A phenylalanine in a loop near the amino terminus marked one edge of the binding site on the target, a thioredoxin from flowering plants. The binder was a nanobody of 116 residues. All structures and outcomes here came from computation, and none was checked by experiment.

Target: MGANFSMVESESGPSRVVIDFSATWCGPCQFIEPTFKELSSKYTNVDFVKIDVDELEAVAQEFAVEAMPTFIFVKKGKVVDKVVGARKDELQTKIEKHRT

Starting nanobody: EVQLVESGGGLVQAGGSLRLFCAASGFDLNNHPLAWLRQAPGKRREWVALIFGNGGTVYADSVKDRFTISRDNAKNTVSLQMNSLKPEDTAIYFCARLGAFEPSLWGQGTQVTVSS

A model of the two together, with the target as the first chain:
Amino acid sequence: MGANFSMVESESGPSRVVIDFSATWCGPCQFIEPTFKELSSKYTNVDFVKIDVDELEAVAQEFAVEAMPTFIFVKKGKVVDKVVGARKDELQTKIEKHRT
Amino acid sequence: EVQLVESGGGLVQAGGSLRLFCAASGFDLNNHPLAWLRQAPGKRREWVALIFGNGGTVYADSVKDRFTISRDNAKNTVSLQMNSLKPEDTAIYFCARLGAFEPSLWGQGTQVTVSS
């Protein structure tokens, strides 16, 4: 059973999404949150979303999230990559890799 | 002062359709990701559909091809079109604005009852 992504294509091309699975009790999530916000301002062609795993537990399970934070990269309706943990450099590197 | 209000719930026969609405007040819902969830009596709350700020959608397998989530920026609403309804779709349906840099915001819920 997997996540099913559906996008309306436009002349600006298919959307890219980075999903931050986090929790309010998660120290590493708090540590990387300013970086996540900063990156969202820099890469405006990518949609940055935060999902609280305690509020949306079933979605986190669907994406096989087992540690927080986990960043899931979605491109053209498919999961294309992930970053596990508060790894700032890896997060930015993978955003750059997948934003086009 | 900010809130989400669900509407459009009711009683419908199996095979029928309903359209739920989630209206935001006190803030613009535009570009915010929003989820629909549901909770049947005696069961855990489960997700139904997500819509992202860029228009992308994700559906639970149990509702795929029957439900469609969409956004109406002019009315500051997100809706859930529910077709081919089954008794197992009976639940209280909630909408929630997902937080990126703010806490999540939840509506109060609207009852959907599907009779056989």

Numbering runs sequentially along each chain, with no antibody scheme. That phenylalanine, target F5, initially lay against binder V58. Binder F52, in CDR2, covered the target's strand residues V17, I19 and V49, while CDR3 reached toward target F36, K37 and L56. Each step mutated the reference, meaning the best design up to that point.

## Step 1: L50W/L98V/F101W

L50W/L98V/F101W was predicted to make a worse binder. In the reference, binder L50 in CDR2 had grazed target V59, and in CDR3, L98 had rested on target I51 and L56, and F101 on target F36 and K37. The variant could not be placed on the target with confidence. Two tryptophans may have crowded the interface, or valine may have been too short, but the effects could not be separated.

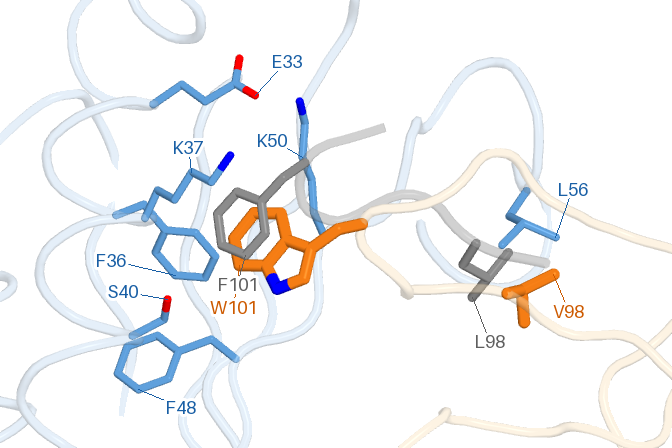
F101W and L98V near target F36, K37 and L56, with old side chains gray, new ones orange and target residues blue. Dashes in these pictures mark polar contacts in a single prediction; the text counts only contacts that most of the models share.

## Step 2: P33A/G53R/F101T

The P33A/G53R/F101T variant was expected to bind more tightly, and it became the reference. In CDR1, binder A33 kept the proline's contact with target V49. R53 retained the backbone hydrogen bond to target D47 and added packing against that acidic residue, a plausible partner for arginine, although binder N54 lost its own bond there.

T101 gave up target F36, stayed on K37 and made a backbone hydrogen bond to K50. Binder G99 also paired with the K50 backbone. A smaller residue at 101 may have let CDR3 settle closer, but the credit belonged to all three mutations together.

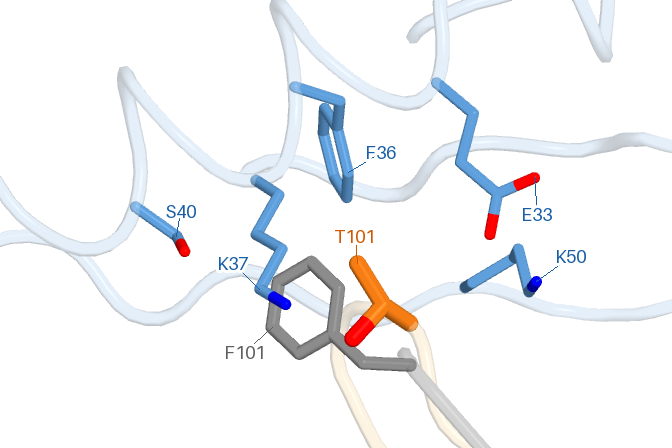
F101T beside target F36, K37 and K50.

## Step 3: F52V

Evaluation of F52V predicted weaker binding. The binder's phenylalanine had spanned target V17, I19 and V49, and with valine no reliable pose emerged. Valine is also hydrophobic, so the likely problem was reach: a short branched side chain cannot cover as much strand surface as a ring.

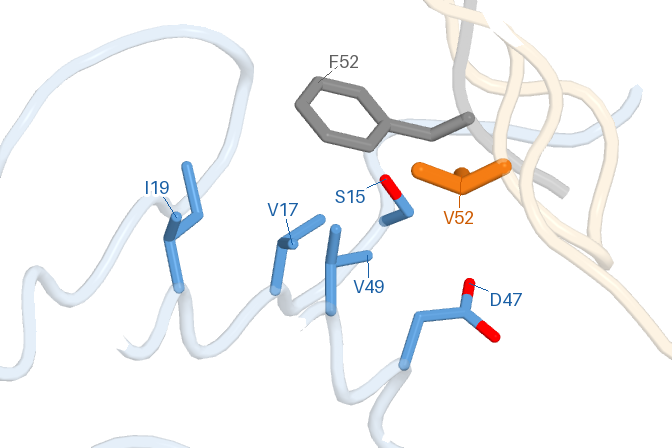
F52V facing target V17, I19 and V49.

## Step 4: N54Y/T57N/Y59N

N54Y/T57N/Y59N registered as a possibly neutral change in predicted affinity, and the reference stayed. Binder N54 had touched target P14 and S15, hydrogen-bonding to the P14 backbone. Tyrosine instead bonded to the backbone of target T44 and lay against N45 and D47. The asparagines at 57 and 59 made only glancing contacts, losing hydrogen bonds to target S6 and N4. Gains and losses along CDR2 may have cancelled.

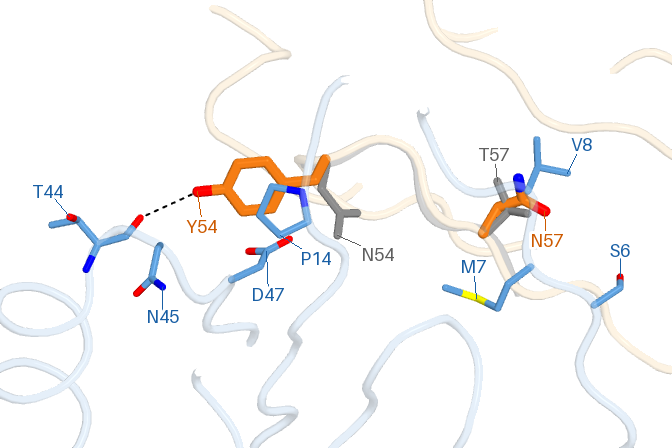
N54Y and T57N with target S6, P14, T44, N45 and D47.

## Step 5: T101K

Next to the reference, T101K was modelled to bind worse. The binder's threonine had sat against target K37 with a backbone bond to K50, whereas the lysine variant had no dependable pose. A long, positive side chain near two target lysines could have suffered both repulsion and crowding.

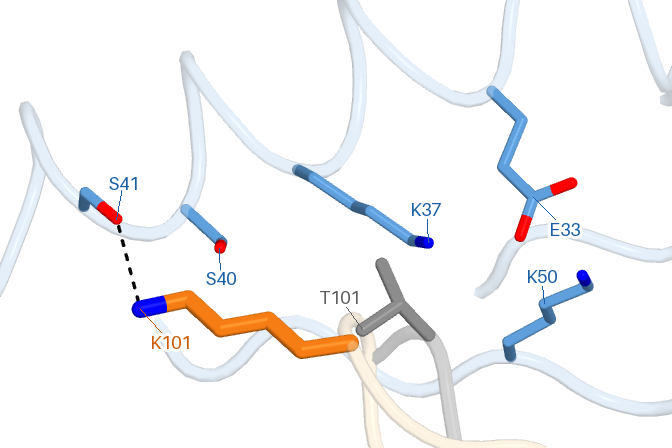
T101K near target K37 and K50.

## Step 6: F52Y/T57D/S104Q

Under F52Y/T57D/S104Q, predicted binding was far worse. All three binder positions had been engaged: F52 on the hydrophobic strands, T57 bonded to target S6, and S104 in CDR3 bonded to target E55. The model found no convincing arrangement for the variant. Burying a tyrosine hydroxyl among nonpolar side chains is often costly, though either of the other mutations could have contributed.

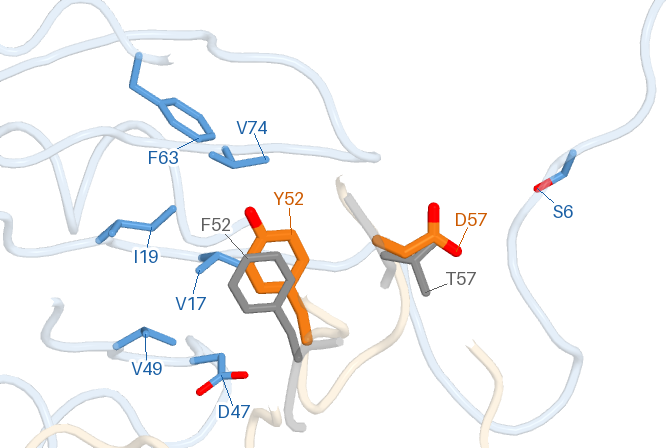
F52Y and T57D with target S6, V17, I19 and V49.

## Step 7: T101R

T101R was probably a worse binder, according to the prediction. The threonine's contacts with target K37 and K50 gave way to an uncertain pose, as they had with lysine. Two separate single mutations thus suggested that this position disfavored long, positively charged side chains.

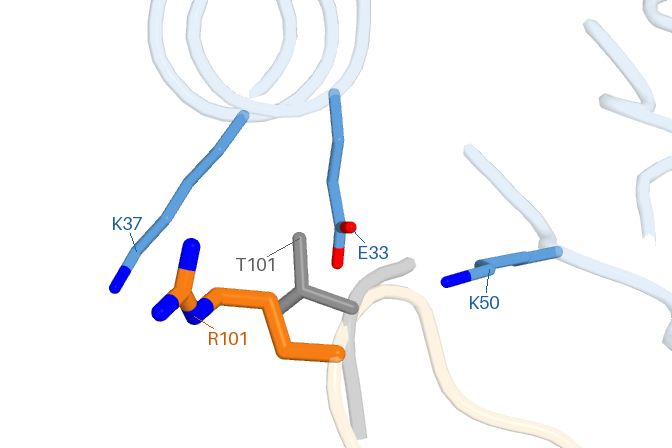
T101R alongside target E33, K37 and K50.

## Step 8: G55P

The G55P variant was expected to bind about as well as the reference, which was retained. Binder G55 in CDR2 had only brushed target V8, and proline leaned on target S10. Proline restricts the backbone much more than glycine, yet neither that restriction nor the new contact seemed to matter.

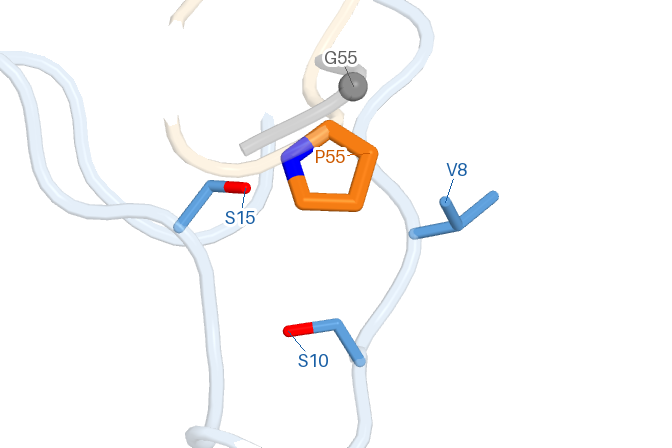
G55P near target V8 and S10.

## Step 9: V58L/G99S

When evaluated, V58L/G99S showed stronger predicted binding and became the reference. Binder L58 lay against target F5, as valine had, and S99 preserved the glycine's backbone pairing with target K50. The longer leucine may have fitted the aromatic ring better, and serine may have steadied CDR3. With the partners unchanged, the contacts did not reveal which mutation helped.

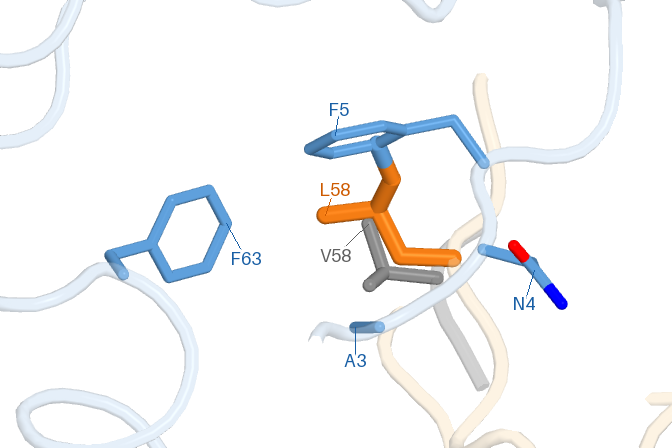
V58L beside target N4, F5 and F63.

## Step 10: F52Y/Y59A

F52Y/Y59A was flagged for a large predicted loss of affinity. Binder F52 had covered target V17, I19 and V49, while Y59 had packed against target S6 and paired with the N4 backbone. No trustworthy pose remained. Tyrosine at 52 had now appeared in two heavily penalized variants, which cast suspicion on its hydroxyl, but it was never tested alone.

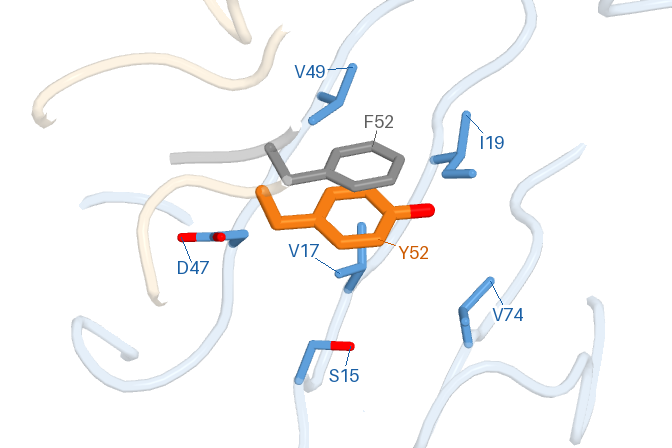
F52Y over target V17, I19 and V49.

## Step 11: A100I/S104R

Compared with the reference, A100I/S104R was computed to bind far worse. Binder A100 had touched target F36 and F48, and isoleucine added V49 and K50. R104 replaced the serine's hydrogen bond to target E55 with a salt bridge, and binder N54 regained a backbone bond to target D47.

However, binder L98 came off target L56, and S99 lost its backbone pairing with target K50. The larger side chains may have pushed CDR3 out of position, at a cost that attractive local contacts could not repay.

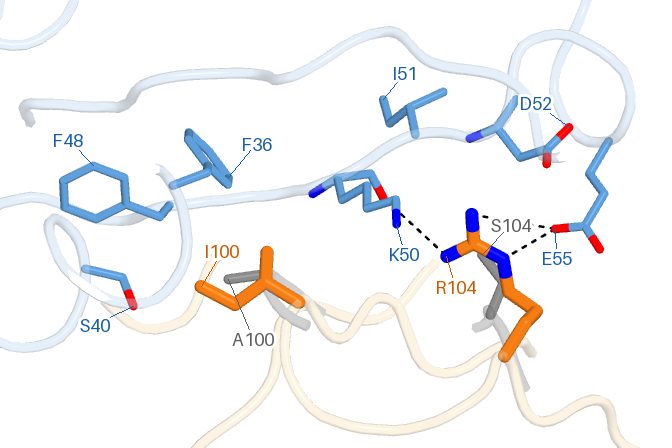
A100I and S104R with target F36, F48, K50 and E55.

## Step 12: A100P

Under A100P, predicted binding was essentially unaffected, so alanine stayed. The binder's proline kept target F36 and F48 and also reached S40. A compact nonpolar residue apparently fitted beside these rings, though the extra contact brought no evident benefit.

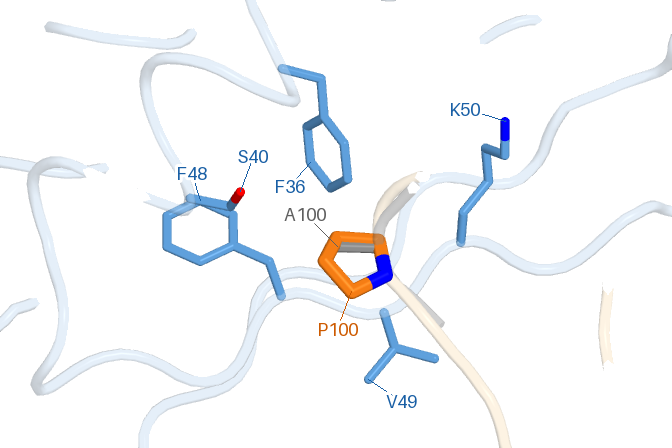
A100P against target F36, S40 and F48.

## Step 13: G55L

G55L was probably a neutral change in the model and was not carried forward. The binder's glycine had skimmed target V8, and leucine merely skimmed S10 and S12. Together with the proline result, this suggested a peripheral position with little hydrophobic surface to bury.

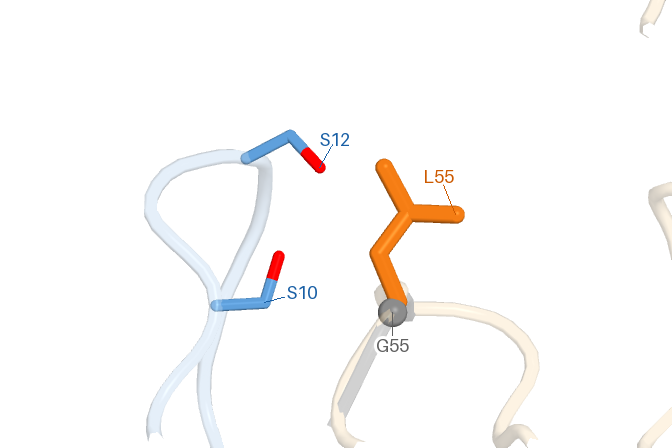
G55L near target S10 and S12.

## Step 14: T57A

The T57A variant was expected to bind far more tightly, and it became the reference. Binder A57 kept the threonine's backbone pairing with target S6, so the visible changes lay elsewhere. Framework residue W47 of the binder gained target L56. R53 moved onto target P14, releasing the backbones of T44 and V46, while N54 left target S15 and bonded to the P14 backbone.

Trimming the side chain may have let CDR2 seat more comfortably. The single mutation clearly carried the predicted gain, although its own contacts did not explain it.

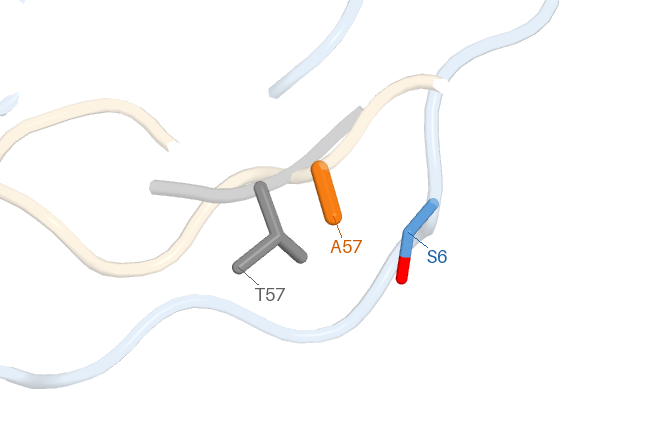
T57A next to target S6.

## Step 15: T101V

On evaluation, T101V was predicted to bind about as strongly as the reference, and threonine was kept. Both side chains rested on target K37, and binder N54 picked up a contact with target G13. Valine has nearly the shape of threonine without its hydroxyl, so a compact, uncharged side chain seemed to matter more than that polar group.

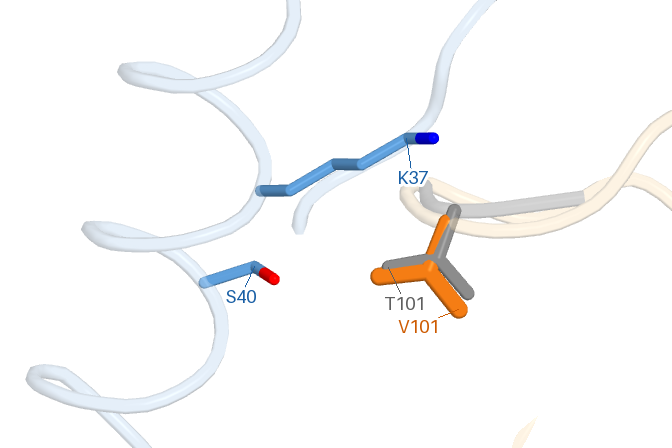
T101V beside target K37 and S40.

## Step 16: G56S

G56S was marked as a predicted affinity gain and became the reference. Binder G56 in CDR2 had lightly touched target V8, and serine was similarly tentative against F5, S6 and M7. Binder S99 recovered its backbone pairing with target K50, which had lapsed in the reference, while N54 lost a backbone bond to target S10. Serine may have acted by narrowing the loop's conformations, since its direct contacts were slight.

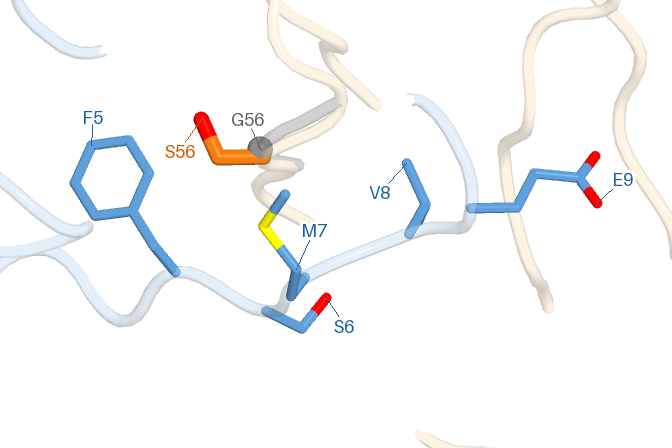
G56S along target F5, S6, M7 and V8.

## Step 17: N54Q

Against the reference, N54Q was modelled to bind far worse. The binder's asparagine had packed against target G13 and bonded to the P14 backbone, whereas glutamine made a backbone bond to S10. Binder F52 lost target F5, and R53 left P14 and returned to the T44 and V46 backbones.

One extra methylene apparently disturbed the seating of CDR2. Tyrosine had been tolerated here in step 4, but in an earlier reference and with two other mutations, so the preference for asparagine may have depended on context.

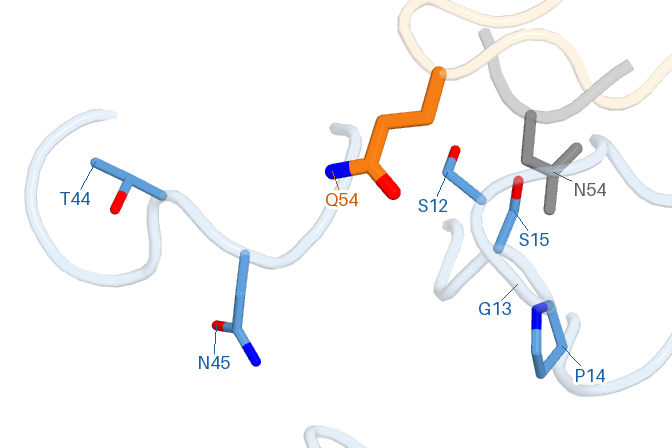
N54Q near target G13, P14 and S15.

## The final design and the target's preferences

The best design was the reference from step 16, carrying P33A/G53R/G56S/T57A/V58L/G99S/F101T. It was predicted to bind far better than the starting nanobody, with a confidently modelled interface.

Final nanobody: EVQLVESGGGLVQAGGSLRLFCAASGFDLNNHALAWLRQAPGKRREWVALIFRNGSALYADSVKDRFTISRDNAKNTVSLQMNSLKPEDTAIYFCARLSATEPSLWGQGTQVTVSS

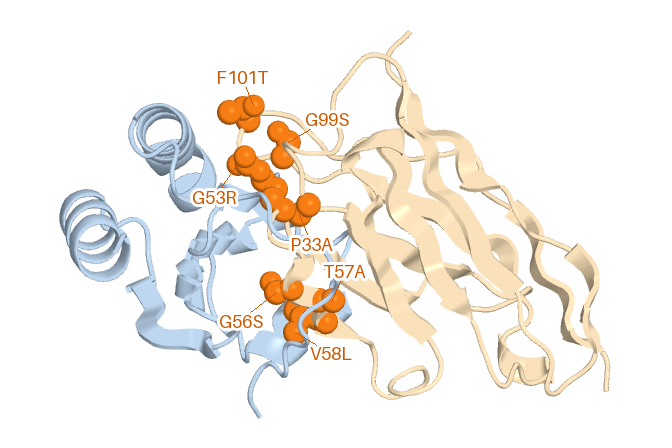
The whole final complex, with the target pale blue, the binder pale orange and side chains that differ from the start as orange spheres.

The predictions favored a hydrophobic center, with binder F52 covering target F5, V17, I19 and V49, and L58 against target F5 and F63. Binder A33, L37, W47 and L98 extended this nonpolar surface across target V49, L56, A58 and V59.

Around that center, they favored small residues and backbone hydrogen bonds: binder A57 paired with target S6, S99 with target K50, and serine at 56. Position 100 suited alanine or proline beside target F36 and F48, and 101 suited threonine or valine against target K37. At the edges, binder R53 met target D47, N54 bonded to the target P14 backbone, and S104 bonded to target E55. Position 55 was indifferent to the residues tried.

The predictions argued against valine at 52, lysine or arginine at 101, and glutamine at 54. Tyrosine at 52 and larger side chains at 100 and 104 were also disfavored, although only in combinations. Overall, the modelled target favored a ring on its hydrophobic strands and compact side chains where the backbones came together.